We begin with a nanobody of 121 residues, sitting against the helices of a nodulation protein from Rhizobiaceae.

Here is the target, possibly a single domain of that protein: MDEDATAAISRFPDRSRAIRDLMAHNDGFRDMCSDLAVAEAELQKWRTSADPRRDRRIDEYLVLVEELAVEIANTLDAAAVVPFPKR

And here is the starting design: EVQLVESGGRLVRTGGSLRLSCAASGFTFSDYAMGWFRQAPGKEREVVAAINRSGGFTWHADFVKGRFTISRDNAKNTVYLQMNSLKPEDTAVYYCAARKYIVILEGAKYWGQGTQVTVSS

Folding the sequences together gives this model.
Amino acid sequence: MDEDATAAISRFPDRSRAIRDLMAHNDGFRDMCSDLAVAEAELQKWRTSADPRRDRRIDEYLVLVEELAVEIANTLDAAAVVPFPKR
Amino acid sequence: EVQLVESGGRLVRTGGSLRLSCAASGFTFSDYAMGWFRQAPGKEREVVAAINRSGGFTWHADFVKGRFTISRDNAKNTVYLQMNSLKPEDTAVYYCAARKYIVILEGAKYWGQGTQVTVSS
């Protein structure tokens, strides 16, 4: 399994098959999943940081993570014409 | 080696439009997310917009939403900023920057030299 899918699957565990399928065929979707994984890792790193910018960085990464998650969900919803639910 | 060269900055009137370009060389452009930053005299540098490697995800700061659009052409190794409805507060030096993944923060690996945008009332 592609490590880049882990963050997206963790956020949408009931959609793991759809995520894997879409990652195999959609480079833009794969990019967003990779971006989410990196953004969440950076968020966790900042949560334990002693850097004076900690609170600002957490806020910035929370916004980025949420916007990526929304766009991933929107892409999954748009791709809901995959084999089992056909529109 | 690695170069990011911004162009297109000039003087425009309030309400005008401008398109900035940033030509990249010396690295695999399609492996990098790109961003536009700006800095006015006496102010901190701030992120304006960012775009991921494939161009499938873009982000724009609230103060430019609806007015500016980031885009990229990986075949031409170029990132763009279309700037519409320009205001005097948009006056700044604009920089393009590259980082492996899309992040809003400072810490971009490569930076351009900047291009001046001046918006007159």

All the structures and shifts in binding came from computation, with nothing measured at the bench. Residues are numbered sequentially along each chain, without an antibody scheme.

The binder's CDR2 loop met an acidic patch: Asn52 hydrogen-bonded to target Asp35, while Arg53 formed a salt bridge with target Asp31 and Ser54 hydrogen-bonded to it. Binder Phe57 lay against target Met32, Leu64, Glu67, Leu68 and Glu71, and Trp59 hydrogen-bonded to that same Glu67. In CDR3, Tyr101 rested on target Val38, Ile102 on target Asp35, Val103 on target Tyr61, and Leu105 on target Arg57, Glu60 and Tyr61. This was our first baseline, the best design so far, on which replacements were made.

## Design 1: positions 52 and 59

Changing asparagine 52 to leucine and tryptophan 59 to tyrosine was expected to give a weaker binder. The original residues hydrogen-bonded to target Asp35 and Glu67, respectively. No reliable pose emerged, but leucine's side chain cannot hydrogen-bond, and tyrosine may not have reproduced tryptophan's reach.

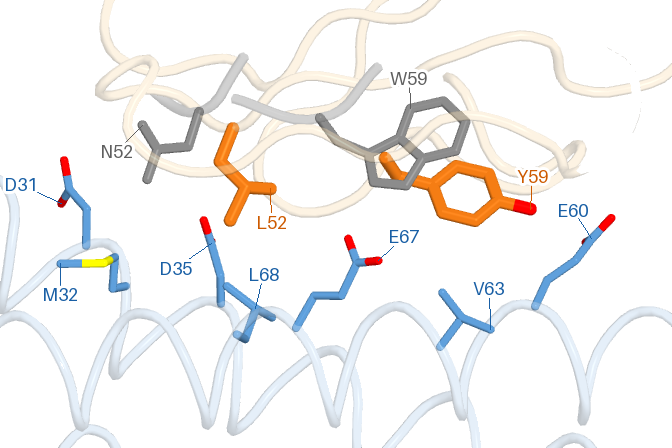
Asparagine 52 to leucine and tryptophan 59 to tyrosine, with old side chains gray, new ones orange, and target residues including Asp35 and Glu67 blue. The close-ups each come from a single predicted structure, whose polar contacts are dashed; the text goes by what most predictions agree on, which may be fewer bonds.

## Design 2: positions 52 and 105

With asparagine 52 to glutamate and leucine 105 to glutamate, expected binding was about the same. Glu52 only grazed target Asp35, and binder Ser54 lost a hydrogen bond to target Asp31. Glu105 traded leucine's packing for a hydrogen bond to target Trp46, close to the target's negative Glu42. Perhaps the new bond offset the costs. The baseline stayed.

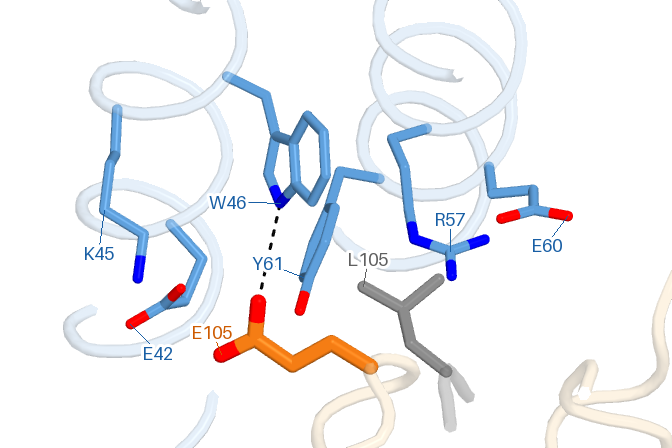
Leucine 105 to glutamate, with target Glu42, Trp46, Arg57 and Tyr61.

## Design 3: positions 53 and 57

Next came arginine 53 to leucine and phenylalanine 57 to glutamate, and a far weaker binder was expected. It could not be placed with confidence. Presumably it missed the salt bridge to target Asp31, and a carboxylate poorly suited the largely greasy surface the ring had covered.

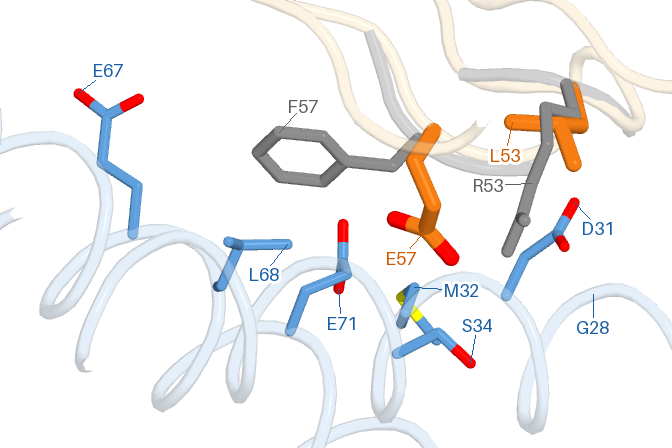
Arginine 53 to leucine and phenylalanine 57 to glutamate, overlaid on the baseline pose, with target Asp31, Met32 and Leu68.

## Design 4: positions 102 and 104

A design carrying isoleucine 102 to tyrosine and isoleucine 104 to threonine was expected to bind more weakly. Ile102 had met target Asp35 through packing and a backbone hydrogen bond, while Ile104 brushed target Glu60 and Leu64. The new pose was uncertain, so crowding by tyrosine is only a possibility.

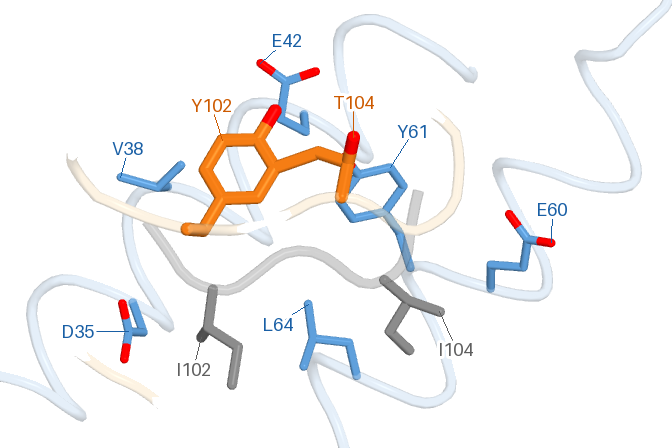
Isoleucine 102 to tyrosine and isoleucine 104 to threonine, overlaid on the baseline pose, with target Asp35, Glu60 and Leu64.

## Design 5: positions 52 and 102

For asparagine 52 to serine with isoleucine 102 to phenylalanine, the expectation was a weaker binder. Both original residues had hydrogen-bonded to target Asp35. A shorter side chain and a bulkier one may have disturbed that arrangement, though there was no dependable structure to inspect.

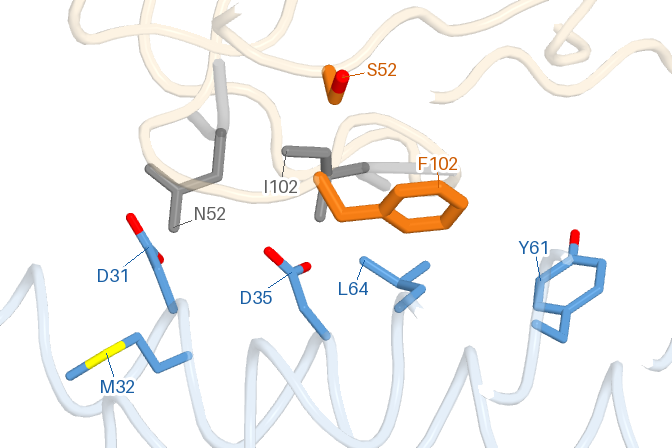
Asparagine 52 to serine and isoleucine 102 to phenylalanine, with target Asp31, Asp35 and Tyr61.

## Design 6: positions 56 and 101

Changing glycine 56 to serine and tyrosine 101 to phenylalanine was expected to give a far stronger binder. Glycine had made no lasting contact, whereas Ser56 nestled against target Gly28 and hydrogen-bonded to its backbone. Phe101 kept the contact with target Val38.

Binder Asn52 and Arg53 also gained hydrogen bonds to target Asp31. Serine may have seated CDR2 better, and a ring without its hydroxyl may have suited valine, but neither replacement was tested alone. Both entered the baseline.

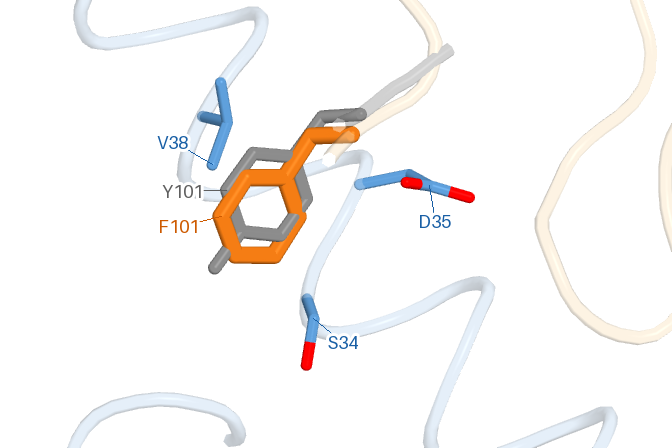
Tyrosine 101 to phenylalanine, with target Ser34, Asp35 and Val38.

## Design 7: positions 54 and 56

With serine 54 to aspartate and serine 56 to asparagine, expected binding was much weaker. The serines had hydrogen-bonded to target Asp31 and Gly28. The variant found no convincing placement, plausibly because aspartate repelled Asp31 or asparagine was too large to sit against Gly28.

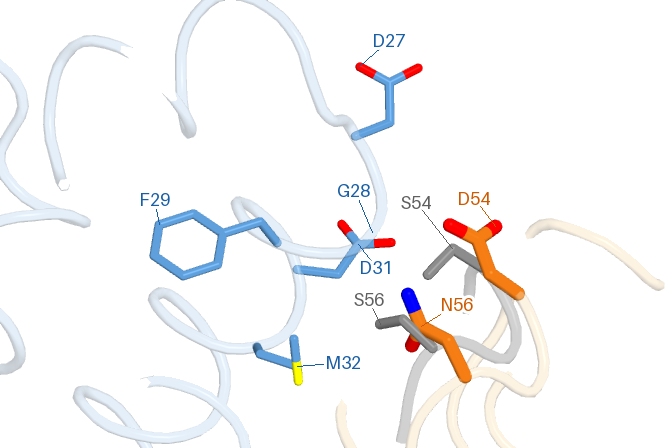
Serine 54 to aspartate and serine 56 to asparagine, with target Asp27, Gly28 and Asp31.

## Design 8: positions 104 and 107

Next came isoleucine 104 to glycine and glycine 107 to aspartate, and a stronger binder was expected. Ile104, which by now leaned on target Glu60 and Leu64, gave way to a glycine that just skimmed target Tyr61. Position 107, previously without a steady partner, formed a salt bridge with target Arg57.

Elsewhere, binder Ile102 reached target Leu64 and Val103 reached target Ala39 and Glu42, while Leu105 left target Glu60. The new charge pair, a resettled loop, or both could explain the gain. This became the baseline.

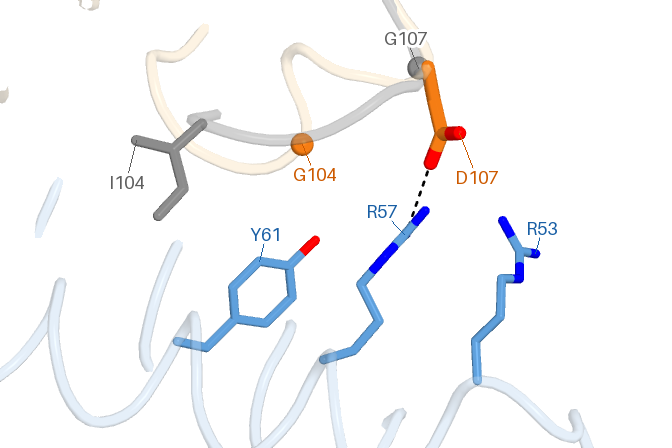
Isoleucine 104 to glycine and glycine 107 to aspartate, the old binder overlaid on the new pose, with target Arg53, Arg57 and Tyr61.

## Design 9: positions 52 and 53

A design carrying asparagine 52 to tyrosine and arginine 53 to asparagine was expected to be a far weaker binder. Asn52 had linked target Asp31 and Asp35, and binder Arg53 had paired with Asp31. With the pose unresolved, added bulk and lost charge are the likely suspects.

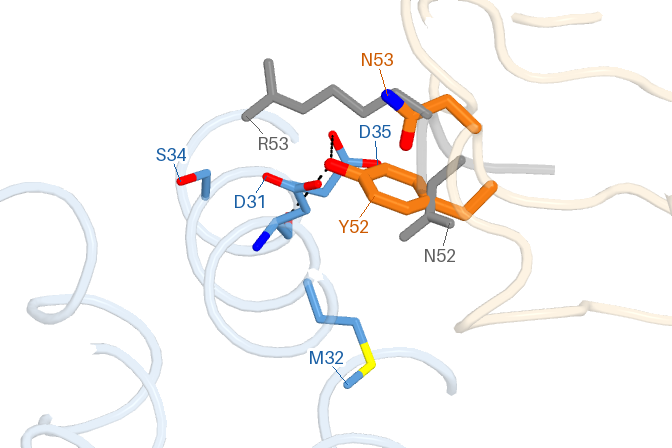
Asparagine 52 to tyrosine and arginine 53 to asparagine, with target Asp31 and Asp35.

## Design 10: positions 53 and 56

Taking arginine 53 to isoleucine and serine 56 to glutamate greatly weakened the expected binding. No trustworthy pose replaced the old contacts with target Asp31 and Gly28. Removing a positive charge while adding a negative one probably made CDR2 a poor match for this acidic surface.

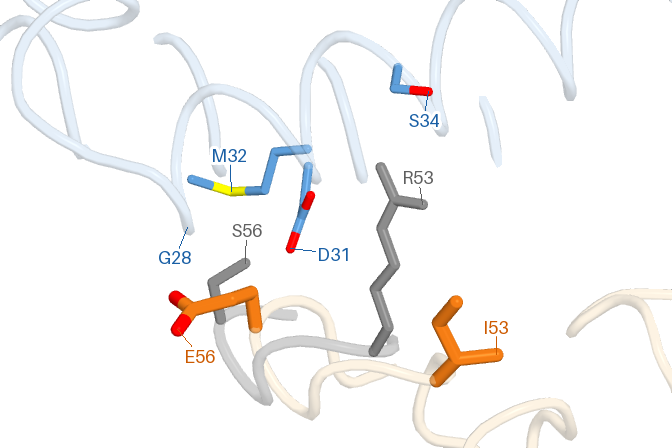
Arginine 53 to isoleucine and serine 56 to glutamate, with target Gly28 and Asp31.

## Design 11: positions 57 and 101

For phenylalanine 57 to tryptophan with phenylalanine 101 to threonine, the expectation was a much weaker binder. Trp57 kept target Met32, Leu64 and Leu68 but lost Glu67 and Glu71. Thr101 exchanged packing against target Val38 for a hydrogen bond to Asp35, and binder Ile102 lost target Leu64. Apparently the new bond could not repay the lost packing.

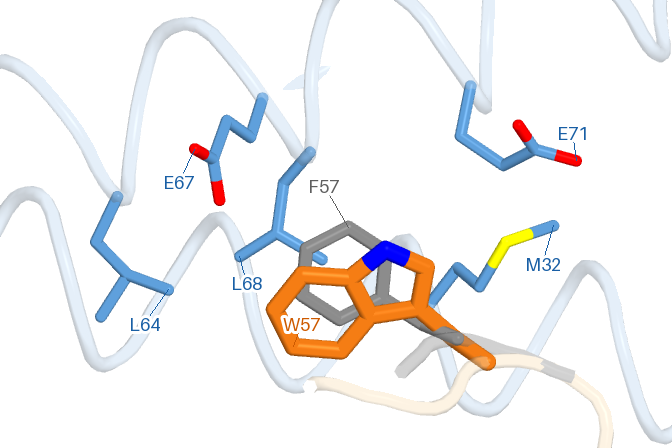
Phenylalanine 57 to tryptophan, with target Met32, Leu64, Glu67, Leu68 and Glu71.

## Design 12: positions 57 and 99

Changing phenylalanine 57 to glutamate and arginine 99 to isoleucine was expected to give a far weaker binder. Arg99 had no regular target partner, and the variant's placement was uncertain. As in design 3, glutamate may have been unwelcome among the target's leucines and glutamates, though an indirect role for Arg99 remains possible.

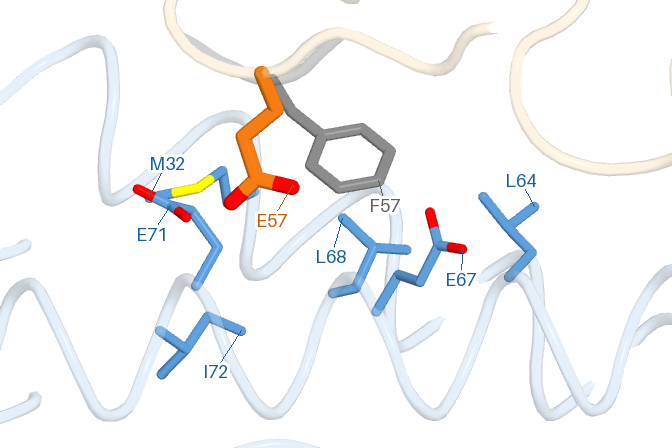
Phenylalanine 57 to glutamate, overlaid on the baseline pose, with target Leu64, Glu67, Leu68 and Glu71.

## Design 13: positions 52 and 103

With asparagine 52 to aspartate and valine 103 to isoleucine, a much weaker binder was expected. Where asparagine had hydrogen-bonded, Asp52 set a negative charge beside target Asp31 and Asp35. Ile103 kept valine's contacts except target Val38. Binder Ser54 lost its packing against target Asp31, and Ser56 its bond to target Gly28.

Repulsion seems the likeliest cause. A new salt bridge from binder Glu44 to target Arg56 and a hydrogen bond from Trp59 to target Glu67 did not compensate.

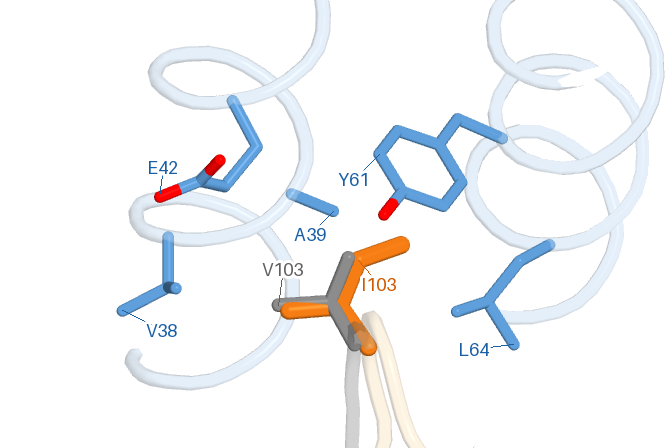
Valine 103 to isoleucine, with target Val38, Ala39, Glu42, Tyr61 and Leu64.

## Design 14: positions 57 and 107

The pairing of phenylalanine 57 to methionine and aspartate 107 to tryptophan was expected to bind far more weakly. No credible pose emerged. Tryptophan could not keep the salt bridge to target Arg57, and flexible methionine may have covered the target's Met32 patch less well than a ring.

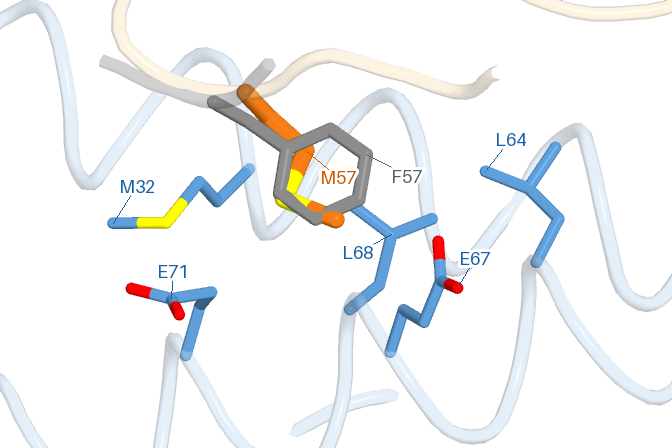
Phenylalanine 57 to methionine, with target Met32, Leu64 and Leu68.

## Design 15: positions 52 and 53

Taking asparagine 52 to serine and arginine 53 to threonine left the expected binding much weaker. The geometry was unclear, but these short, neutral side chains probably could not maintain the network around target Asp31 and Asp35, despite being polar.

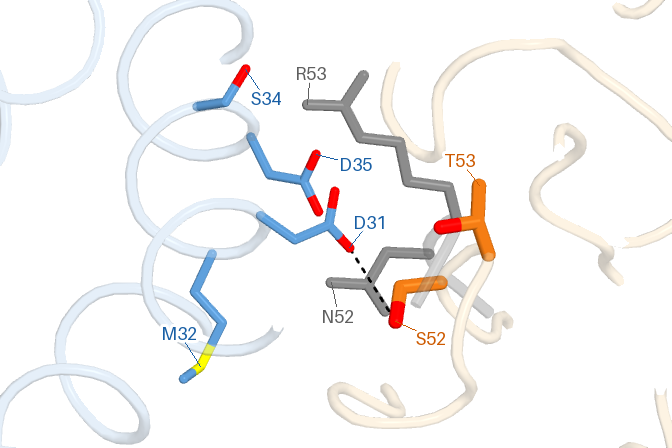
Asparagine 52 to serine and arginine 53 to threonine, with target Asp31 and Asp35.

## Design 16: positions 53 and 54

For arginine 53 to histidine with serine 54 to tyrosine, a weaker binder was expected. His53 still touched and hydrogen-bonded to target Asp31, but without the salt bridge. Tyr54 lay against target Asp27 and Asp31, giving up serine's hydrogen bonds. Keeping some hold on Asp31 may have limited the damage.

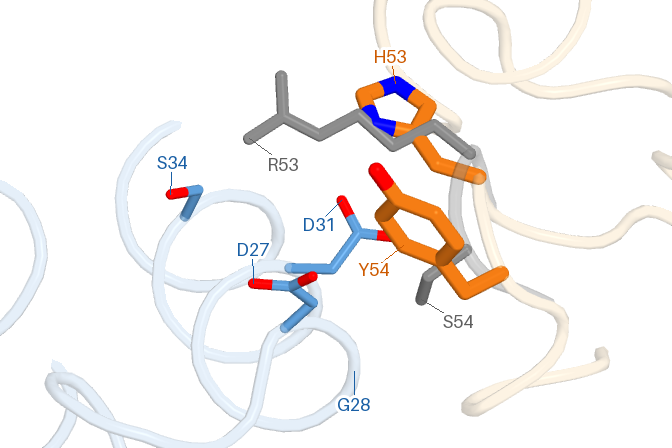
Arginine 53 to histidine and serine 54 to tyrosine, with target Asp27 and Asp31.

## Design 17: positions 101 and 102

A design carrying phenylalanine 101 to tryptophan and isoleucine 102 to glycine was expected to be a weaker binder. Trp101 extended from target Val38 to Ala39 and Tyr61, which binder Leu105 also reached. But Gly102 lost target Leu64 and scarcely met Asp35, while binder Val103 lost target Val38, Ala39 and Glu42. The gains seemingly fell short of the neighbors' losses.

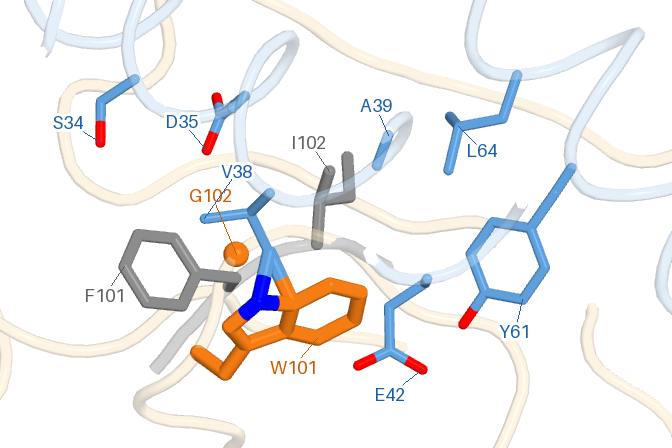
Phenylalanine 101 to tryptophan and isoleucine 102 to glycine, with target Asp35, Val38, Ala39 and Tyr61.

## What the predictions favored

Design 8 ranked best overall, carrying Ser56, Phe101, Gly104 and Asp107. It was expected to be a far stronger binder than the start, with moderate confidence in its modelled interface.

Here is its sequence: EVQLVESGGRLVRTGGSLRLSCAASGFTFSDYAMGWFRQAPGKEREVVAAINRSGSFTWHADFVKGRFTISRDNAKNTVYLQMNSLKPEDTAVYYCAARKFIVGLEDAKYWGQGTQVTVSS

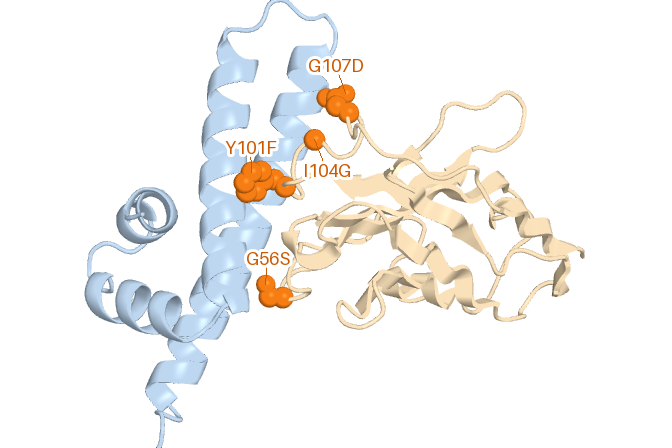
The whole final complex, with the target pale blue, the binder pale orange, and side chains that differ from the start as orange spheres.

So what does this target want? Replacements came in pairs, so lessons about single positions are inferences. In CDR2, the predictions favored hydrogen-bond donors and positive charge facing target Asp31 and Asp35: asparagine at 52, arginine at 53 and serine at 54. They also favored a small serine at 56 against target Gly28, and phenylalanine at 57 over target Met32, Leu64 and Leu68.

In CDR3, they favored nonpolar packing by Phe101, Ile102 and Val103 around target Val38, Tyr61 and Leu64, together with glycine at 104 and aspartate at 107. Charge had to suit its neighbors: binder Asp107 and Glu106 both paired with target Arg57, though Glu106 also sat near the target's negative Glu60.

The predictions argued against acidic residues at binder positions 54, 56 and 57, and against aspartate at 52, although glutamate there was tolerated in one pairing. Every design that replaced the binder's Arg53, Phe57 or Ile102 was expected to be a weaker binder.